User: A phenylalanine on a helix lies at the heart of a site on a bacterial MmcQ/YjbR family DNA-binding protein. How does this nanobody engage it?

Target: MAIKRRNYDRGAKTIQPSDHLHTVRNLALSLPAVEEGTSYGTPAFRIKGKLLARLLEDGVTLVLRMDYETRDFLMQFDPDVYYITDHYRNAPYVLVRLSAVDPKELLEHLERAWRSCAPKKLLDGYSPSWSFESES

Starting nanobody: QVQLVESGGGVVQPGRSLRLSCAASGFTYSFYFMGWYRQAPGKQRELVASIRSVGGTTNYADSVKGRFTISRDNSKNTMYLQMNSLKPEDTAVYYCAKLVLLGYGSYLYWGQGTQVTVSS

The two are predicted to dock like this:
């Protein structure tokens, strides 16, 4: 069930604030053609120049690309993890509290963000760790 | 095929308890948010409680905090809502719901609902 690496399993259920960047970096860079850079002085992750995610200055909040409908559901279901400020009301992003999000859940959201921005060529060659469900 | 089946509703006096069940089939339960919504006559459907697929983190509407408890048993693919200290304003049809994530977008899949009536 768990996709934890040895480092995650060695006695830590709560990731230290300094380790949040390492967690996000490992997950984001596991996706094809994702590159790390900066945005306004903080780490940012892009594919072909399109922003997937970036850290806020506090080092514990991730700005994550997400469609409006899905973020609204996540904010409703799990407001301790997902929220927005007025700045993001009309931009397709959600704020994620890294101390509260499960790493496997975060990877799934990063994969969805990646799929929304990735070139078709990369999409055709990628098999995600989870399947999209549709009815019948 | 995906199904959500609620049970456990009924007519009870104020102050009593009910336990709702939602049996889920046809999908992998461990990777999705699920929740209970309710709809009182003349009102919009509202979220009552939700539970995260991984880790089991729960969330509650302010109106039910301390009285209702959501839980689940992954071995039975069943979600529960324990409703204590029921009040007349808890009267509603209660719906089990599952958040379905698509490659783009998402939606809630609904059960058919179970009636809870709290009256003197």
């Amino acid at each position: 069930m768990a996709i934890k690496r040895r480092n995650y399993d060695r006695g830590a259920k709560t990731i230290q604030p300094s380790d949040h960047l390492h967690t996000v970096r490992n997950l984001a860079l596991s996706l094809p053609a994702v590159e790390e850079g900066t945005s306004y002085g903080t780490p940012a992750f892009r594919i072909k120049g399109k922003l997937l995610a970036r850290l806020l200055e506090d080092g514990v909040t991730l700005v994550l690309r997400m469609d409006y409908e899905t973020r609204d559901f996540l904010m409703q279901f799990d407001p301790d993890v997902y929220y927005i400020t007025d700045h993001y009301r009309n931009a397709p992003y959600v704020l994620v509290r890294l101390s509260a999000v499960d790493p496997k859940e975060l990877l799934e959201h990063l994969e969805r963000a990646w799929r929304s921005c990735a070139p078709k060529k990369l999409l055709d060659g990628y098999s995600p760790s989870w399947s999209f469900e549709s009815e019948s | 095929q995906v199904q959500l089946v609620e049970s456990g509703g009924g007519v009870v006096q104020p102050g009593r308890s009910l336990r709702l069940s939602c049996a889920a089939s046809g999908f992998t339960y461990s990777f999705y948010f699920m929740g209970w919504y309710r709809q009182a006559p003349g009102k919009q459907r509202e979220l009552v409680a939700s539970i995260r697929s991984v880790g089991g983190t729960t969330n509650y509407a302010d109106s039910v905090k301390g009285r209702f408890t959501i839980s689940r048993d992954n071995s039975k693919n069943t979600m529960y809502l324990q409703m204590n200290s029921l009040k007349p304003e808890d009267t509603a049809v209660y719906y089990c719901a599952k958040l379905v994530l698509l490659g783009y977008g998402s939606y809630l899949y609904w059960g058919q609902g179970t009636q809870v009536t709290v009256s003197s």

Expert: That residue is the target's F77, numbering each chain sequentially rather than by an antibody scheme. The binder surrounds it with F33, Y37, L47, S50, L99 and L108. Nearby, CDR2 pairs with the target's acidic D78 and E105, while CDR3 reaches its T70 and R112. All structures and outcomes here are computed predictions, untested by experiment.

User: The binder's S50, in CDR2, rests against F77 and hydrogen-bonds to its backbone. What does S50->M do?

Expert: Predicted binding is greatly reduced, and no reliable pose emerges. Methionine lacks the hydroxyl and is probably too long for this spot.

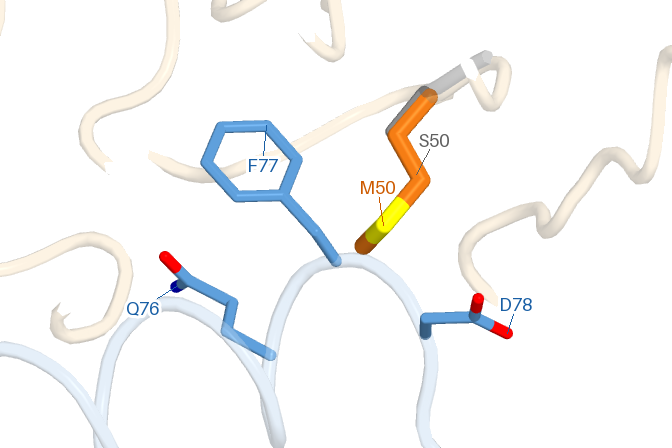
S50->M laid onto the earlier pose, with the old side chain gray, the new one orange and target Q76, F77 and D78 blue. Each close-up shows one of several predicted models, with close polar atoms joined by dashes; the description keeps to bonds found in a majority of the models.

User: And F31->Y in CDR1? The phenylalanine only grazes the target's K104 and E108.

Expert: This candidate underperforms badly in silico and cannot be placed with confidence. Such marginal contacts do not explain why one added hydroxyl costs so much.

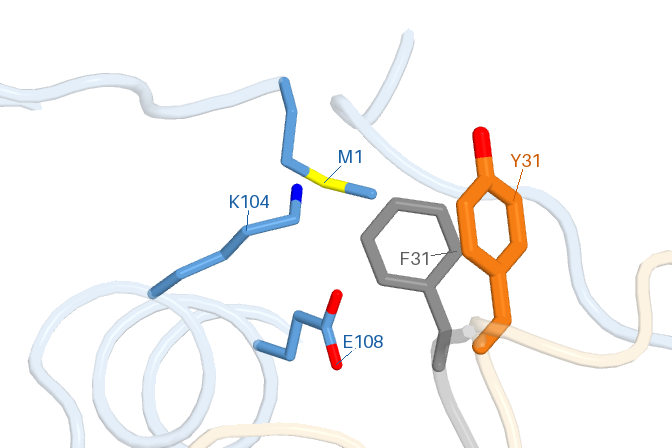
F31->Y laid onto the earlier pose, near target K104 and E108.

User: L101 in CDR3 brushes the target's T70, R112, F132 and E133. How does L101->D fare?

Expert: Predicted affinity is far lower, with no dependable pose. A carboxylate may be costly to shield from water where leucine sits comfortably.

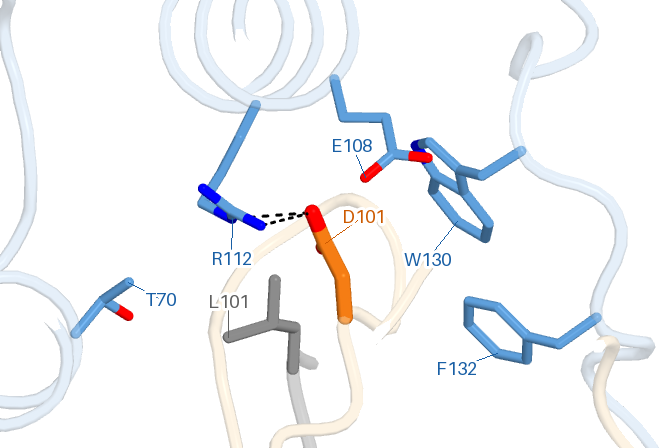
L101->D with target T70, E108, R112, W130 and F132.

User: What about G103->P, where CDR3 skims the target's R112 and F132?

Expert: The modelled interaction gets stronger, making this candidate the incumbent, the design to beat. The proline lies against the target's R115, and binder L101 settles against R112, although binder G105 loses its backbone hydrogen bond to that arginine. Proline may help by stiffening the loop.

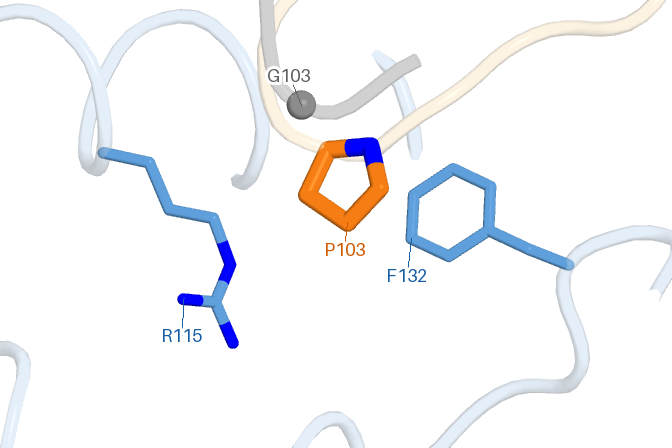
G103->P with target R115 and F132.

User: F33 in CDR1 contacts the target's L74, F77 and D78. What happens with F33->A?

Expert: Predicted binding is improved, and the substitution joins P103 in the incumbent. Alanine keeps only the F77 contact, but binder Y32 now meets L74 and hydrogen-bonds to D78. Binder S106 also touches the target's F73, while P103 leaves R115. Removing one ring seems to let its neighbour move in.

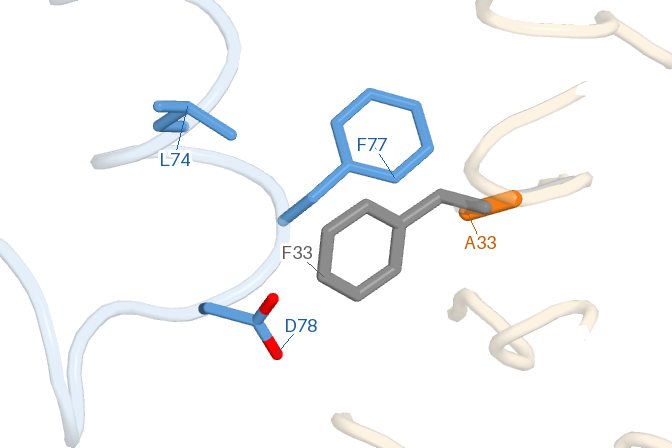
F33->A with target L74, F77 and D78.

User: Y104 in CDR3 now leans on the target's R115. How about Y104->W?

Expert: The modelled interaction gets much weaker. The pose shifts, with the tryptophan and binder L102 against the target's F132, and binder Y32 loses its hold on L74 and D78. The larger ring may draw the nanobody out of position.

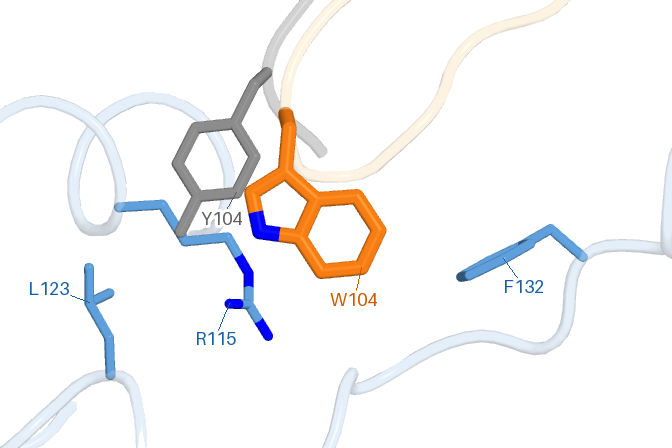
Y104->W with target R115, L123 and F132.

User: S106 in CDR3 hydrogen-bonds to the target's T70 and touches both it and F73. What follows from S106->G?

Expert: It is predicted to diminish binding sharply, leaving no trustworthy pose. Losing the hydroxyl is a likely cause, perhaps compounded by a looser loop.

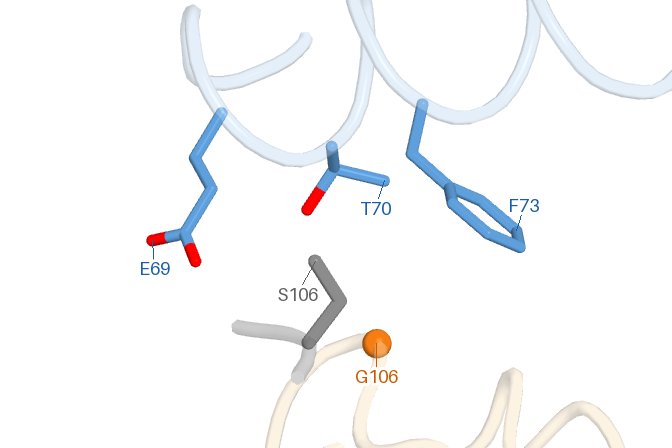
S106->G with target E69, T70 and F73.

User: R52 in CDR2 forms salt bridges with the target's D78 and E105. What does R52->G do?

Expert: Predicted affinity is much lower, and the placement becomes uncertain. Glycine offers the two acids no countercharge, which probably accounts for the drop.

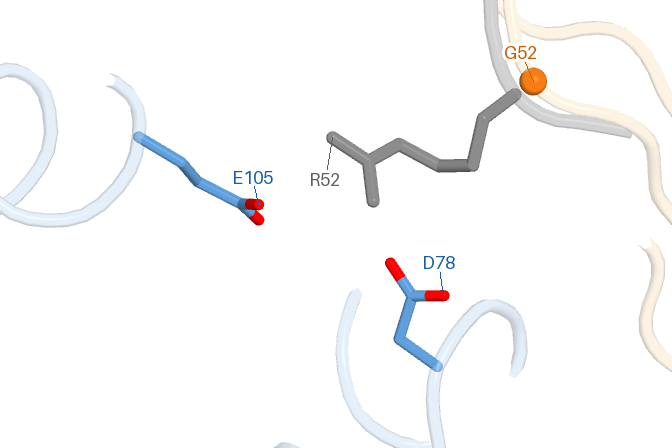
R52->G laid onto the earlier pose, beside target D78 and E105.

User: And Y29->E, where the CDR1 tyrosine lies against the target's E133 and S134?

Expert: This candidate outperforms the incumbent in silico and replaces it, carrying A33 and P103 along. The glutamate makes no lasting target contact. Elsewhere, binder L101 meets the target's L74 and G105 regains its bond to R112, while S106 slips off F73. The benefit appears indirect, perhaps from letting CDR3 reseat.

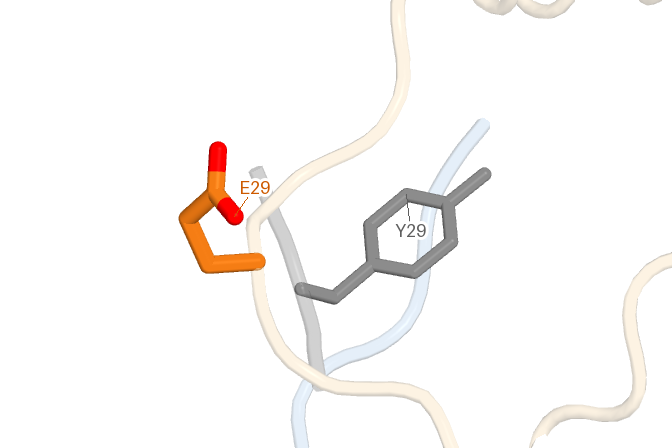
Y29->E, with the old binder laid onto the new pose and no target residue near enough to draw.

User: Y32 in CDR1 contacts the target's L74, D78 and E105, hydrogen-bonding to both acids. What of Y32->L?

Expert: Predicted binding is severely reduced. Leucine still touches L74 and E105 but makes neither hydrogen bond, and binder L101 loses L74. The position seems to need a polar tip as well as bulk.

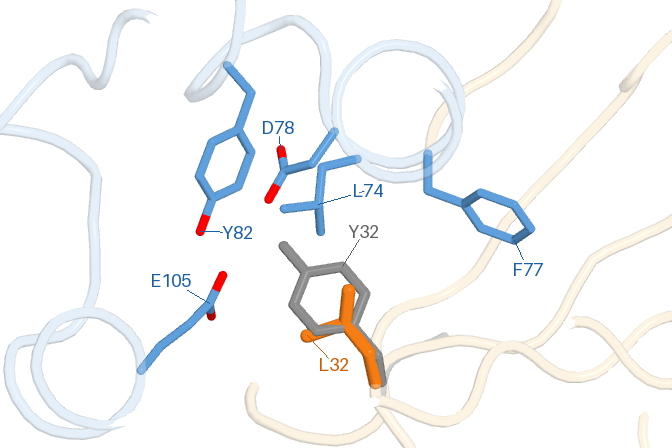
Y32->L with target L74, D78 and E105.

User: R52 still pairs with the target's D78 and E105. How does R52->G fare in this incumbent?

Expert: Again the modelled interaction gets far weaker. Glycine hardly reaches the target's F77 and D78, and binder Y32 comes away from L74 and D78. Binder T28 and S30 gain hydrogen bonds to the target's E133 and E108 respectively, but binder E29 ends up near the like-charged E133. The new bonds apparently cannot replace the salt bridges.

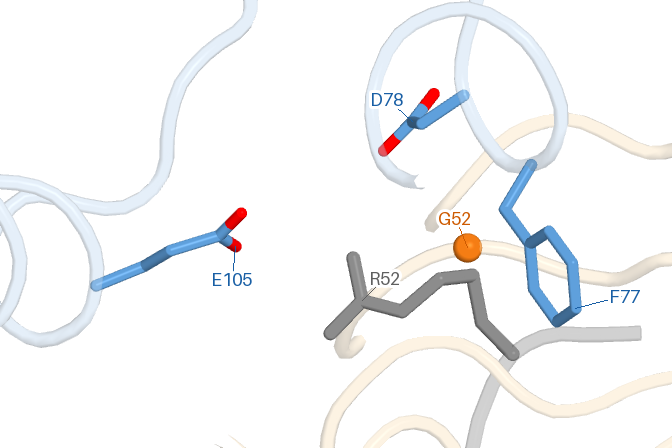
R52->G with target F77, D78 and E105.

User: L102 in CDR3 hydrogen-bonds through its backbone to the target's R112. What about L102->E?

Expert: Predicted binding is essentially unchanged, so the incumbent stays. Glutamate keeps the same bond, suggesting that the main chain does the work here.

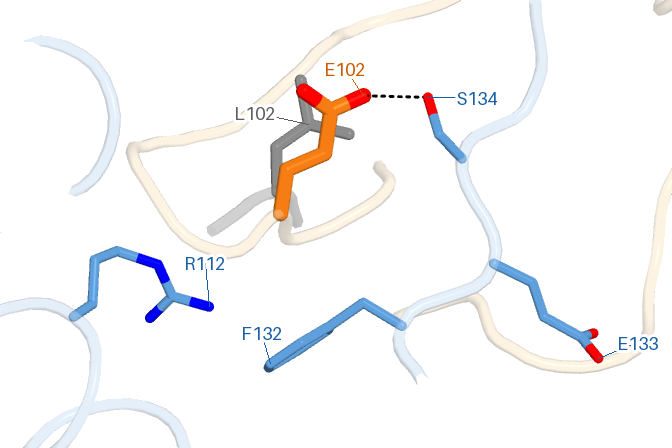
L102->E with target R112, F132, E133 and S134.

User: S106 now sits against the target's T70, bonding through both backbone and side chain. What does S106->I give?

Expert: It underperforms by a wide margin in silico. Isoleucine touches the target's E69, T70 and F73, and binder Y104 gains a hydrogen bond to R115, but the bonds to T70 vanish, as does G105's to R112. Extra nonpolar contact looks like a poor trade for them.

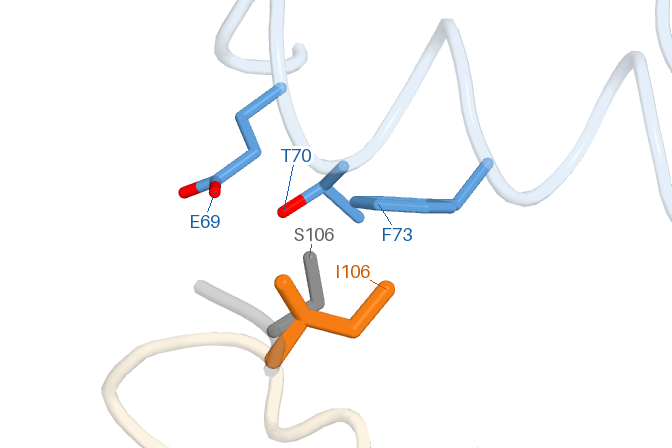
S106->I with target E69, T70 and F73.

User: V100 in CDR3 has no persistent contact with the target. And V100->K?

Expert: Predicted affinity is about level, and the substitution is not kept. Lysine finds no steady partner either, so its charge probably stays in water.

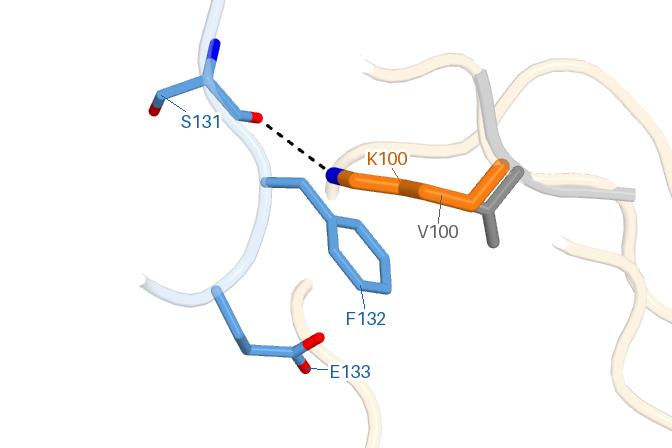
V100->K with target S131, F132 and E133.

User: How about G105->D, at the CDR3 glycine whose backbone bonds to the target's R112?

Expert: It is predicted to diminish binding greatly. The backbone bond survives, but the pose moves and no salt bridge to R112 appears. The loop may depend on glycine's small size or unusual backbone angles.

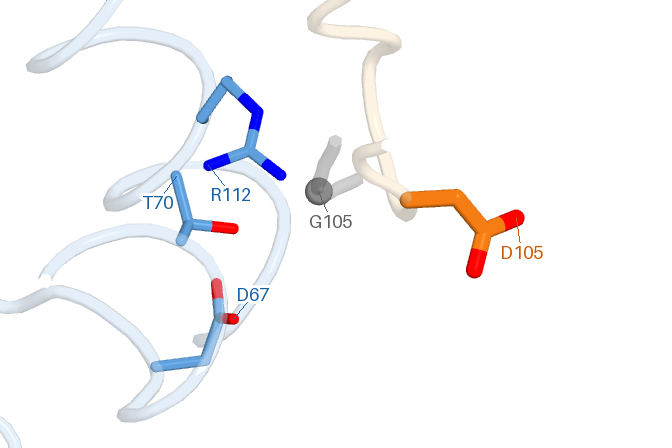
G105->D with target D67, T70 and R112.

User: In the incumbent, P103 is back against the target's R115. What happens with P103->I?

Expert: The modelled interaction is about as strong as before, and proline stays. Isoleucine also contacts R115, while binder L101 gains contact with R112 and G105 loses its bond there. Since both residues serve, a nonpolar side chain here may matter more than proline's rigidity.

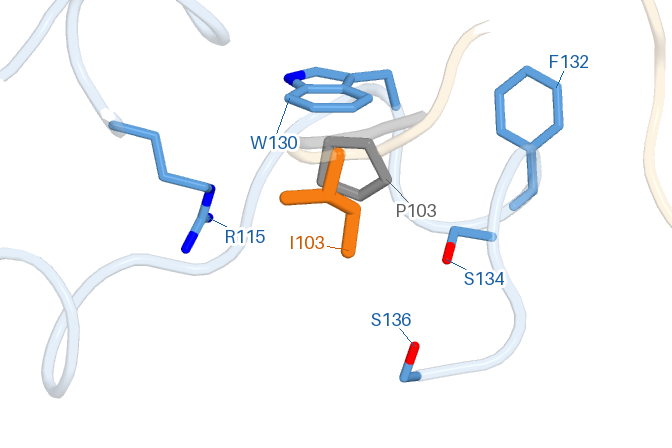
P103->I with target R115, W130 and F132.

User: What does S106->L do in place of the serine bonded to the target's T70?

Expert: Predicted affinity is far lower. Leucine lies against the target's T70 and F73 without hydrogen bonds, and binder L99 loses F73. Crowding may add to the cost of the missing hydroxyl.

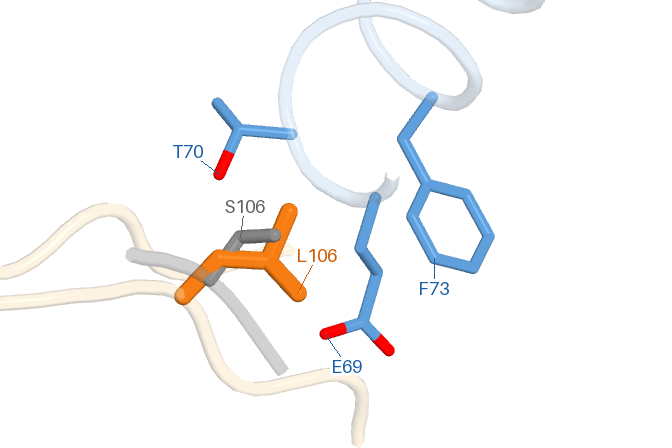
S106->L with target E69, T70 and F73.

User: And S106->V, replacing that same partner of T70?

Expert: Predicted binding is reduced, though less steeply than with the other substitutions here. Valine touches the target's E69, T70 and F73 but forms no hydrogen bond, while binder L101 loses L74 and G105 loses R112. Its size, closer to serine's than that of leucine or isoleucine, may soften the penalty.

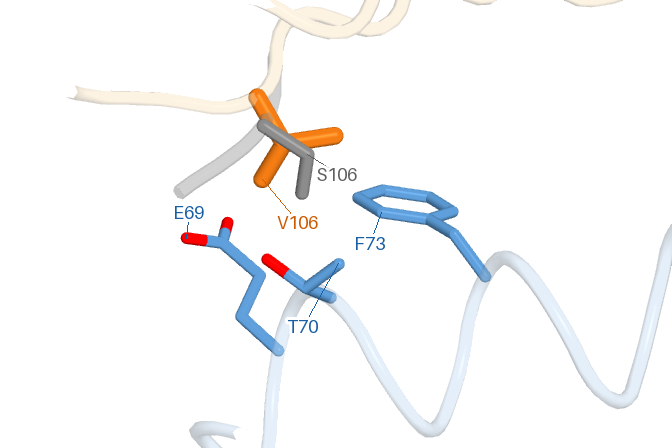
S106->V with target E69, T70 and F73.

User: Which candidate ranks highest overall?

Expert: The one carrying Y29->E + F33->A + G103->P. Its predicted binding is far better than the starting nanobody's, and its interface is modelled with confidence.

Final nanobody: QVQLVESGGGVVQPGRSLRLSCAASGFTESFYAMGWYRQAPGKQRELVASIRSVGGTTNYADSVKGRFTISRDNSKNTMYLQMNSLKPEDTAVYYCAKLVLLPYGSYLYWGQGTQVTVSS

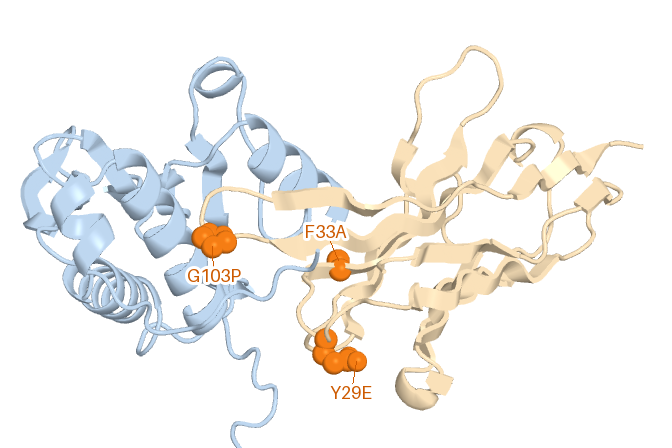
The whole final complex, with the target pale blue, the binder pale orange and the side chains that differ from the start as orange spheres.

User: What does this target want from a binder?

Expert: The predictions favor a largely nonpolar cradle for the target's F77 and neighbouring F73, built from binder Y37, L47, L99 and L108, with small residues at 33 and 50. Around it they favor specific polar partners: arginine at 52 and tyrosine at 32 for the target's D78 and E105, and serine at 106 for its T70.

In CDR3, they favor leucine at 101, glycine at 105, and proline or isoleucine at 103 beside tyrosine at 104, facing the target's R115. Binder positions 100 and 102 tolerate the charged residues tried, and glutamate is preferred to tyrosine at 29 despite making no steady contact.

They argue against enlarging binder residues 31, 50 or 104, placing aspartate at 101 or 105, and giving up the salt bridges or hydrogen bonds at 32, 52 and 106, even in exchange for more nonpolar contact.